The target is a WG repeat-containing protein from Paenibacillus, possibly a single domain of it.

Target sequence: MSGEFVIPPKYYQVKEFSEGLAGTRKKKGGKWGYVDSSGKEVIKYKYQSVWVFENGVAPFENKDKYGYMNKEGNHIWNNVFSTASEFKNGLGLVTYNGEWGYVDGQGNWVYKLKNFNLLH

Starting binder sequence: SKEQIAKIEELIKKIILIQQAFESLEEIIKKNSKDGDDDDDDDISDLKQFILNKMADYLFELLIMLKEIKQ

Computed backbone of the complex, before any changes:
């Protein structure tokens, strides 16, 4: 009479898997979250944009600002940066209040690149 | 050394070019916020992120090379 009918989540877009997680959204213009390799939702769909995990950290965008989260979805840095690169070598390149710098995955500034503006 | 200085100068040129590309994409993103489809903004935003990742690589390499000269 009735059978189990499992409709797998439909993804509009899935980004590259890295470190077991991939950013995804279910519809055009929708919010981003992350799934694991089995398609299980690990981080909820609530971000304006997300990118790739490296060194256990991924950048996210909310309210037109950038932050960093760990693989549990906890924010290492809240969305306070004007831009934020993907991590490499344990560091991310960011801008804050017009100044460039590197931050780590522990919530610390590592380098502050004062007067960095090679265009002038 | 002359060889180290030449490598640093080449790296700085790469950083300048990539920074110009990044800023151009940011202006495009600002202009595309109106009645248009978000898909183009997402593709441009992903390209901006790729460029930012490259700038991060070049700047980190520069910082390491400058640290080596200090020795």
């Amino acid at each position: 009479m009735s059978g189990e009918f499992v409709i797998p989540p439909k993804y509009y877009q899935v980004k590259e898997f890295s470190e077991g997680l991939a950013g995804t959204r279910k519809k055009k213009g929708g919010k981003w979250g992350y799934v694991d390799s089995s398609g299980k939702e690990v981080i909820k769909y609530k971000y304006q944009s997300v990118w790739v995990f490296e060194n256990g950290v991924a950048p996210f965008e909310n309210k037109d600002k950038y932050g960093y989260m760990n693989k549990e979805g906890n924010h290492i840095w809240n969305n306070v940066f004007s831009t934020a690169s993907e991590f490499k070598n344990g560091l991310g390149l960011v801008t804050y209040n017009g100044e460039w710098g590197y931050v780590d995955g522990q919530g610390n500034w590592v380098y502050k690149l004062k007067n960095f503006n090679l265009l002038h | 050394s002359k060889e180290q200085i030449a490598k640093i100068e080449e790296l700085i040129k790469k950083i300048i070019l990539i920074q110009q590309a990044f800023e151009s994409l940011e202006e495009i993103i600002k202009k595309n916020s109106k009645d248009g489809d978000d898909d183009d903004d997402d593709d441009i935003s992903d390209l901006k992120q790729f460029i930012l990742n490259k700038m991060a690589d070049y700047l980190f390499e520069l910082l390491i090379m400058l640290k080596e000269i200090k020795q």

All structures and binding outcomes described here came from a predictive model and were not measured.

## Round 1

Swapping L52->V + L59->E + F60->Y in the binder brought a large predicted loss against the starting design, the first baseline. All three original residues had touched hydrophobic target side chains, with L59 lying against L93, Y102 and F116. The variant could not be placed reliably. A charge on that patch was a plausible cause, though the swaps were not separated.

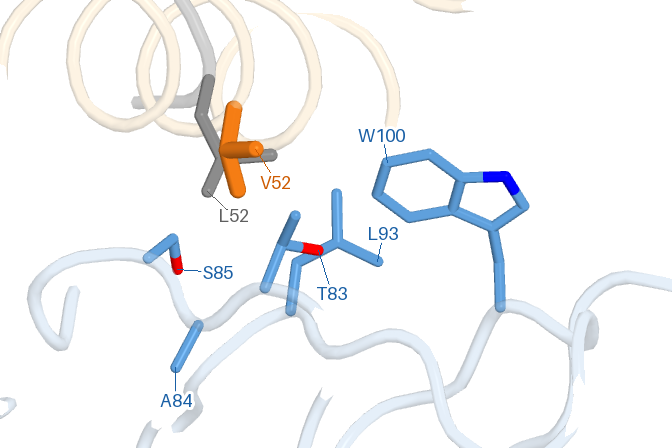
L52->V beside target T83, A84, S85, L93 and W100, with the old side chain gray, the new one orange and the target's residues blue. These views use one predicted model apiece and draw its polar contacts as dashes; the text goes by what most predictions agree on, which may be fewer bonds.

## Round 2

L52->K alone came out far behind in the prediction. The leucine had rested on the target's T83, A84, S85 and W100, and with lysine the model found no dependable arrangement. Burying a charge there was probably costly.

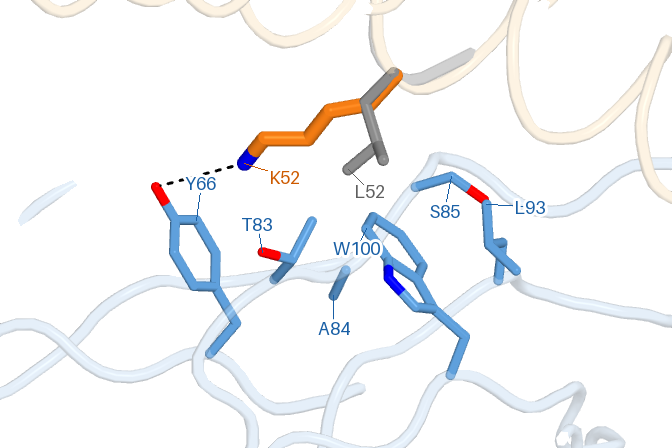
L52->K among target T83, A84, S85, L93 and W100.

## Round 3

L52->M + N53->E + D57->S made binding much less likely, by the model, and left the complex uncertain. Binder N53 had hydrogen-bonded to target E86, and binder D57 had formed a salt bridge with target K88. Glutamate might repel E86, and serine has no charge to offer K88, so methionine could not be judged separately.

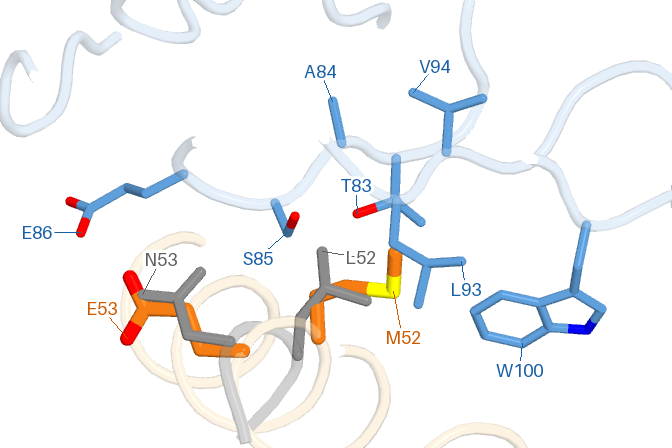
L52->M + N53->E near target A84, S85, E86 and W100.

## Round 4

D46->E left the prediction essentially level, and the baseline stayed. The longer acid kept both the salt bridge to target K15 and the hydrogen bond to target W51, suggesting that either length suited this site.

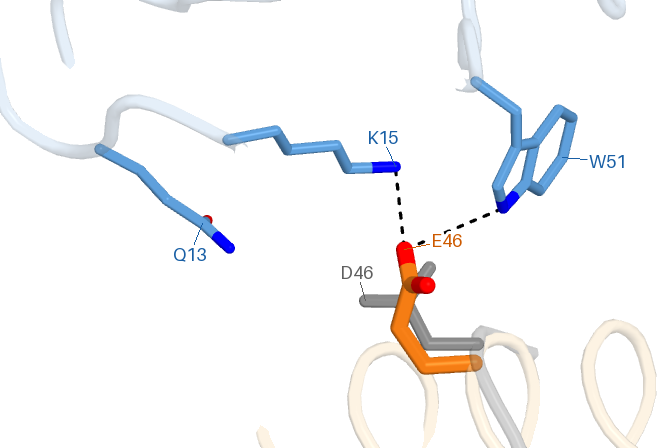
D46->E with target Q13, K15 and W51.

## Round 5

I15->V + Q20->M + Q49->L gave a predicted loss. The shorter valine no longer reached target F116, while methionine stayed against target L119. Leucine at 49 gave up a hydrogen bond to the target's A84 backbone and spread across W51, S85 and E86. Either lost contact could have mattered.

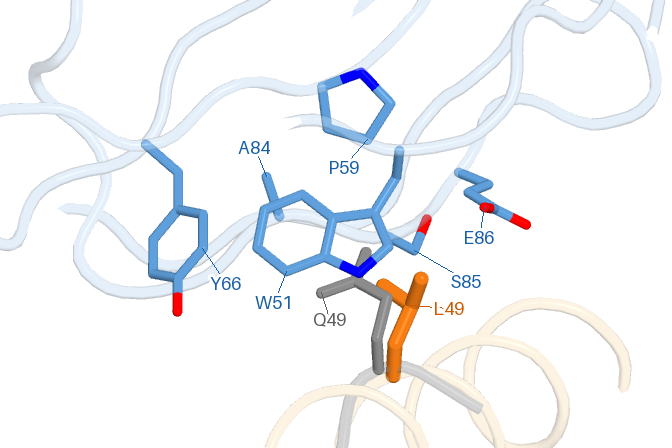
Q49->L near target W51, A84, S85 and E86.

## Round 6

S33->K + Q49->M + F60->L came out ahead in the prediction, and all three swaps entered the baseline. Serine had had no stable partner, whereas lysine formed salt bridges with the target's E61 and D64. Methionine touched the same target residues as leucine had in round 5. L60 left target N89, kept L91 and the backbone hydrogen bond to Y102, and also leaned against Y102. The new charge pairing was an appealing explanation, but no swap was isolated.

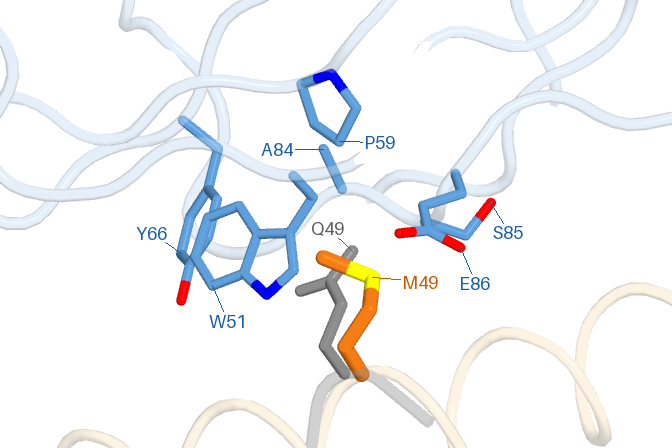
Q49->M near target W51, P59, S85 and E86.

## Round 7

A large predicted loss followed E23->L + N53->Y + A56->H. Position 23 only grazed target L119 before and after. Tyrosine forfeited the asparagine's hydrogen bonds to target E86. Histidine reached beyond the alanine's partners, target L93 and Y102, to K88, L91 and G92, while binder L60 lost target L91. The extra bulk may have crowded the helix.

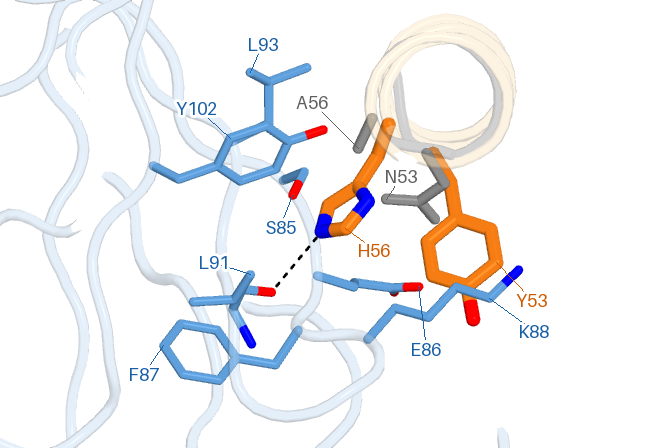
A56->H + N53->Y near target E86, K88, L91, L93 and Y102.

## Round 8

With F22->Q + D42->A + L59->Y, predicted binding hardly moved, and the swaps were not kept. Glutamine held target W100 but lost T83, and alanine gave up the salt bridge to target R25. Tyrosine retained the leucine's hydrophobic partners and added target L93 and W100, which may have offset those losses.

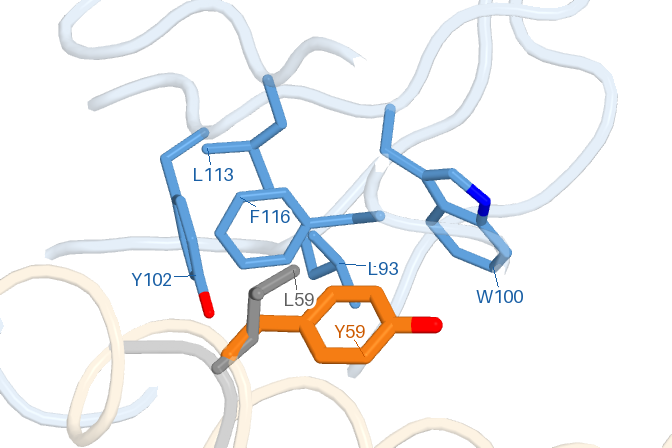
L59->Y among target L93, W100, Y102, L113 and F116.

## Round 9

D39->E + D57->Q + L63->E fell behind the baseline in the prediction. E39 made a salt bridge to target K28, but Q57 lost the one to target K88. Binder L63 had covered the target's Y102, Y111 and L113, and glutamate touched only Y111, probably a poor match for that nonpolar surface.

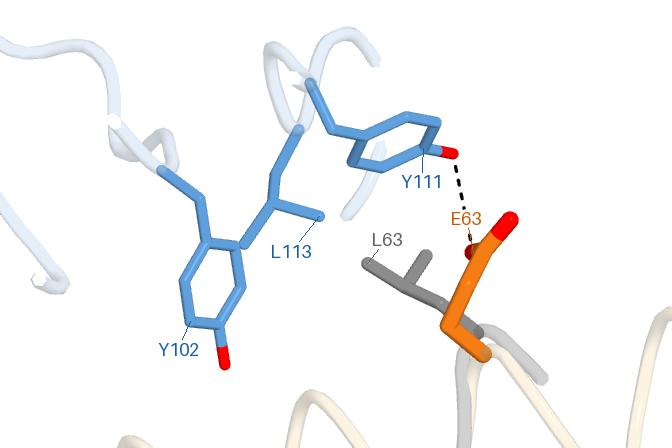
L63->E beside target Y102, Y111 and L113.

## Round 10

The model rated D42->A + L52->R + L60->F less likely to bind. Alanine again lost the bridge to target R25. Arginine left the target's A84 and W100 and hydrogen-bonded to Y66, while phenylalanine added target Y111. Since D42->A had been part of a neutral round and F60 had been present at the start, arginine was the likeliest suspect, though unproven.

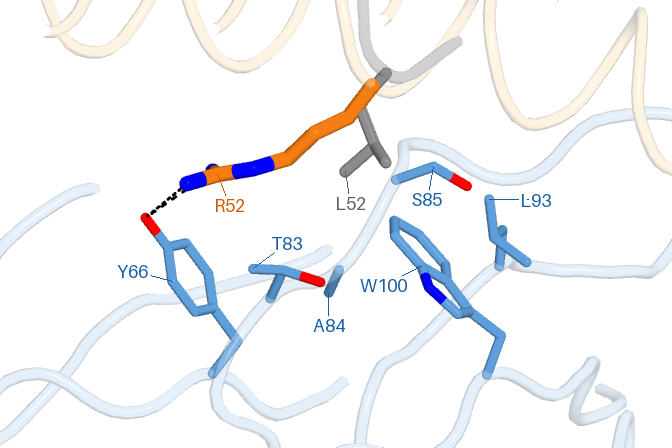
L52->R near target Y66, T83, S85 and W100.

## Round 11

On its own, A56->L produced a large predicted loss. Leucine still touched target L93 and Y102, but the backbone hydrogen bond to Y102 disappeared. Binder L59 also lost target Y102 and L113, and binder L60 lost target L91. Alanine's small size seemed to let this stretch of helix sit close.

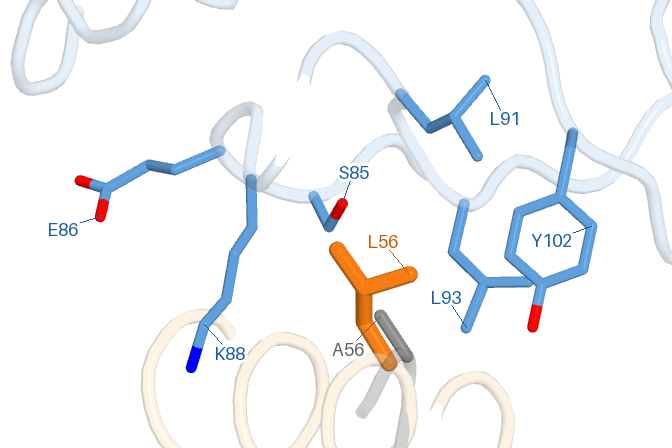
A56->L near target L91, L93 and Y102.

## Round 12

Q19->M + D42->N + A56->Q finished far behind in the prediction. Methionine moved from target L119 to W100 and F116, and asparagine traded the R25 salt bridge for hydrogen bonds to target W32 and S49. Glutamine bonded to the target's S85 and L91 backbone but lost L93 and the Y102 hydrogen bond. This again fitted a shortage of room at 56.

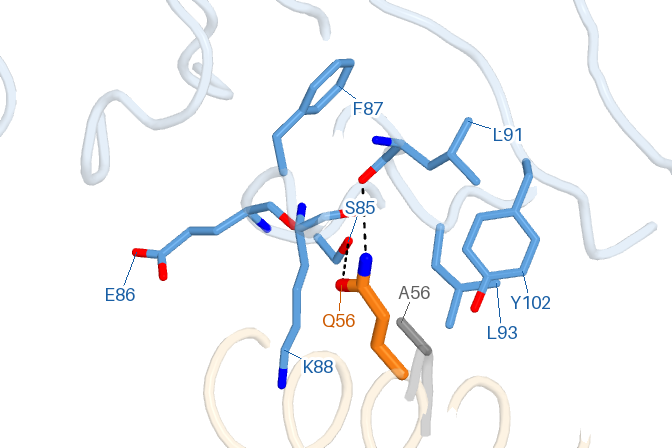
A56->Q near target S85, L91, L93 and Y102.

## Round 13

D35->K made no appreciable predicted difference and was not adopted. Neither side chain had a lasting contact with the target, which probably explained why reversing the charge mattered so little.

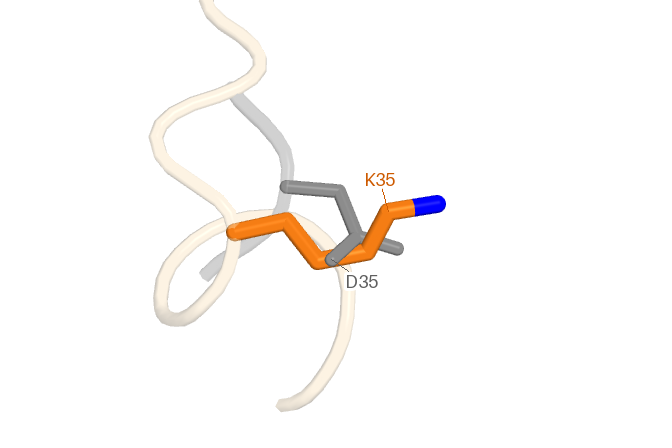
D35->K, with no target residue close enough to be drawn.

## Round 14

For I15->H + Q20->F + K33->M, the result was a predicted loss. Position 15 shifted from target L118 to F116, and position 20 stayed on target L119. Methionine could not keep the lysine's salt bridges to target E61 and D64, which supported, without proving, a role for that charge.

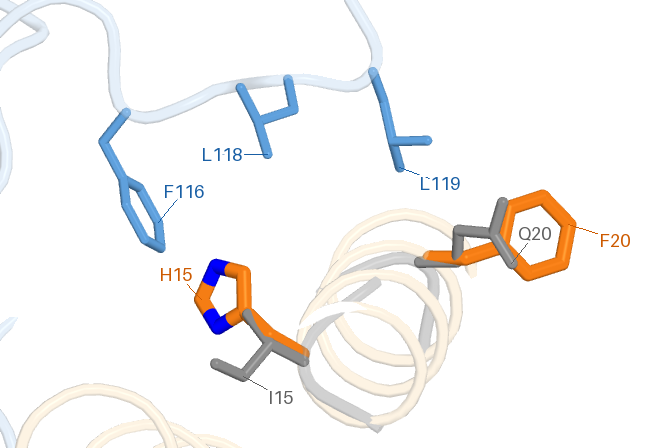
I15->H + Q20->F beside target F116, L118 and L119.

## Round 15

E23->A + M49->F + L59->D was far less likely to bind, by the model, and yielded no trustworthy complex. Binder E23 had been marginal, but M49 had lain along target W51, S85 and E86, and L59 against target Y102, L113 and F116. As in round 1, an acid at 59 was suspect, although the rigid ring at 49 could also have interfered.

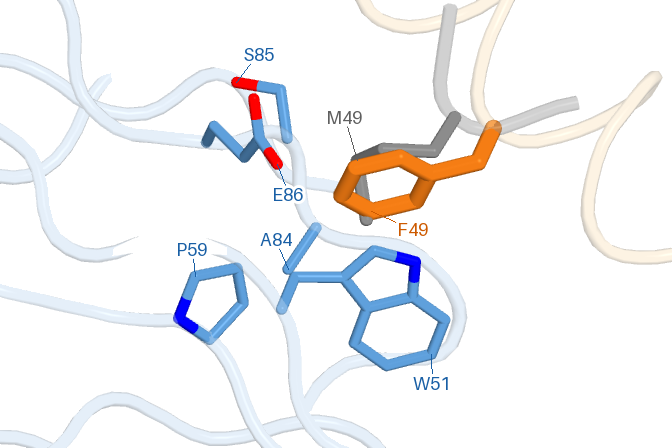
M49->F near target W51, P59, S85 and E86.

## Round 16

Q19->K alone delivered a predicted gain and joined the baseline. Glutamine had touched target L119, whereas lysine lay against F116 and made no salt bridge. Nearby, binder I16 moved from target L118 to L119 and H120, and binder Q20 let go of L119. The benefit may have come from lysine's long carbon chain meeting the ring, or from this rearrangement.

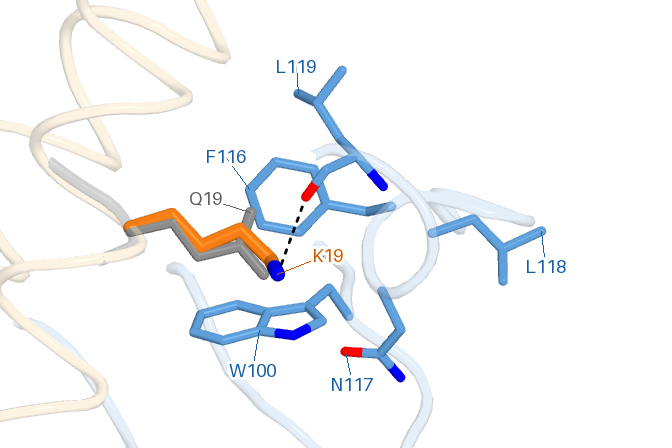
Q19->K near target W100, F116, L118 and L119.

## Round 17

L52->K, now on the updated baseline, came out behind in the prediction, though less severely than in round 2. Lysine kept the leucine's neighbors and hydrogen-bonded to target T83 and T95. However, binder F22 lost target W100, and binder K33 lost its bridge to target E61. The hydrogen bonds apparently did not repay the cost of a charge there.

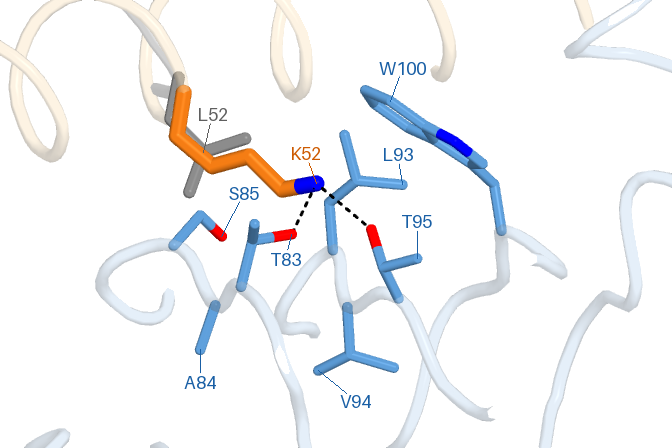
L52->K among target T83, L93, T95 and W100.

## Round 18

S45->K + L52->K + D57->V registered a predicted loss. Serine had only brushed target W51, and K45 formed a salt bridge with target E61, but binder K33 lost that same partner. K52 hydrogen-bonded to the target's T83 and A84 while leaving L93 and W100. Valine still touched target K88, without the charge pairing. One bridge was thus merely exchanged, while other contacts were given up.

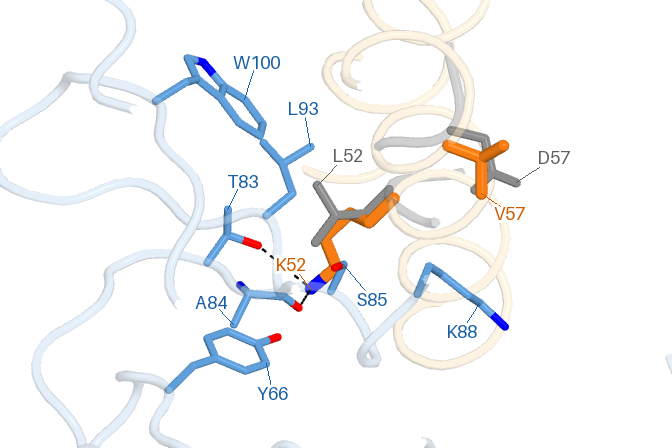
L52->K + D57->V near target T83, A84, K88, L93 and W100.

## What the predictions favor

The best design was the round 16 baseline, carrying Q19->K + S33->K + Q49->M + F60->L. It came out far ahead of the start in the prediction, with a confidently modelled interface.

Final binder sequence: SKEQIAKIEELIKKIILIKQAFESLEEIIKKNKKDGDDDDDDDISDLKMFILNKMADYLLELLIMLKEIKQ

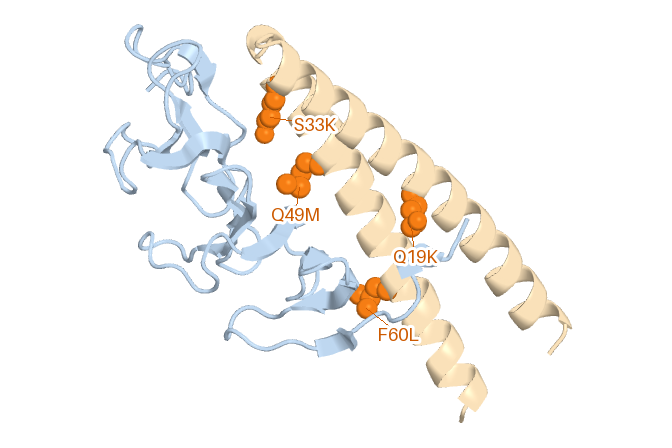
The whole final complex, with the target pale blue, the binder pale orange and the side chains that differ from the start as orange spheres.

The predictions favored a hydrophobic face on the binder's second helix. L52, M55, L59, L60 and L63 covered the target's L91, L93, W100, Y102, Y111, L113 and F116, with M49 against target W51. Binder position 56 did best as a small alanine, and 52 as leucine. From the first helix, F22 met target W100, while I15 and K19 met target F116.

Around that core, the favored design matched charges: binder K33 with target E61 and D64, and binder D39, D42, D46 and D57 with target K28, R25, K15 and K88, respectively. Binder N53 hydrogen-bonded to target E86, and position 46 accepted either acid.

The clearest things to avoid, by the model, were lysine at binder position 52 and extra bulk at 56, both supported by single swaps. Acids at 59 or 63, and removal of K33, N53 or D57, also accompanied predicted losses, but only in combination with other swaps.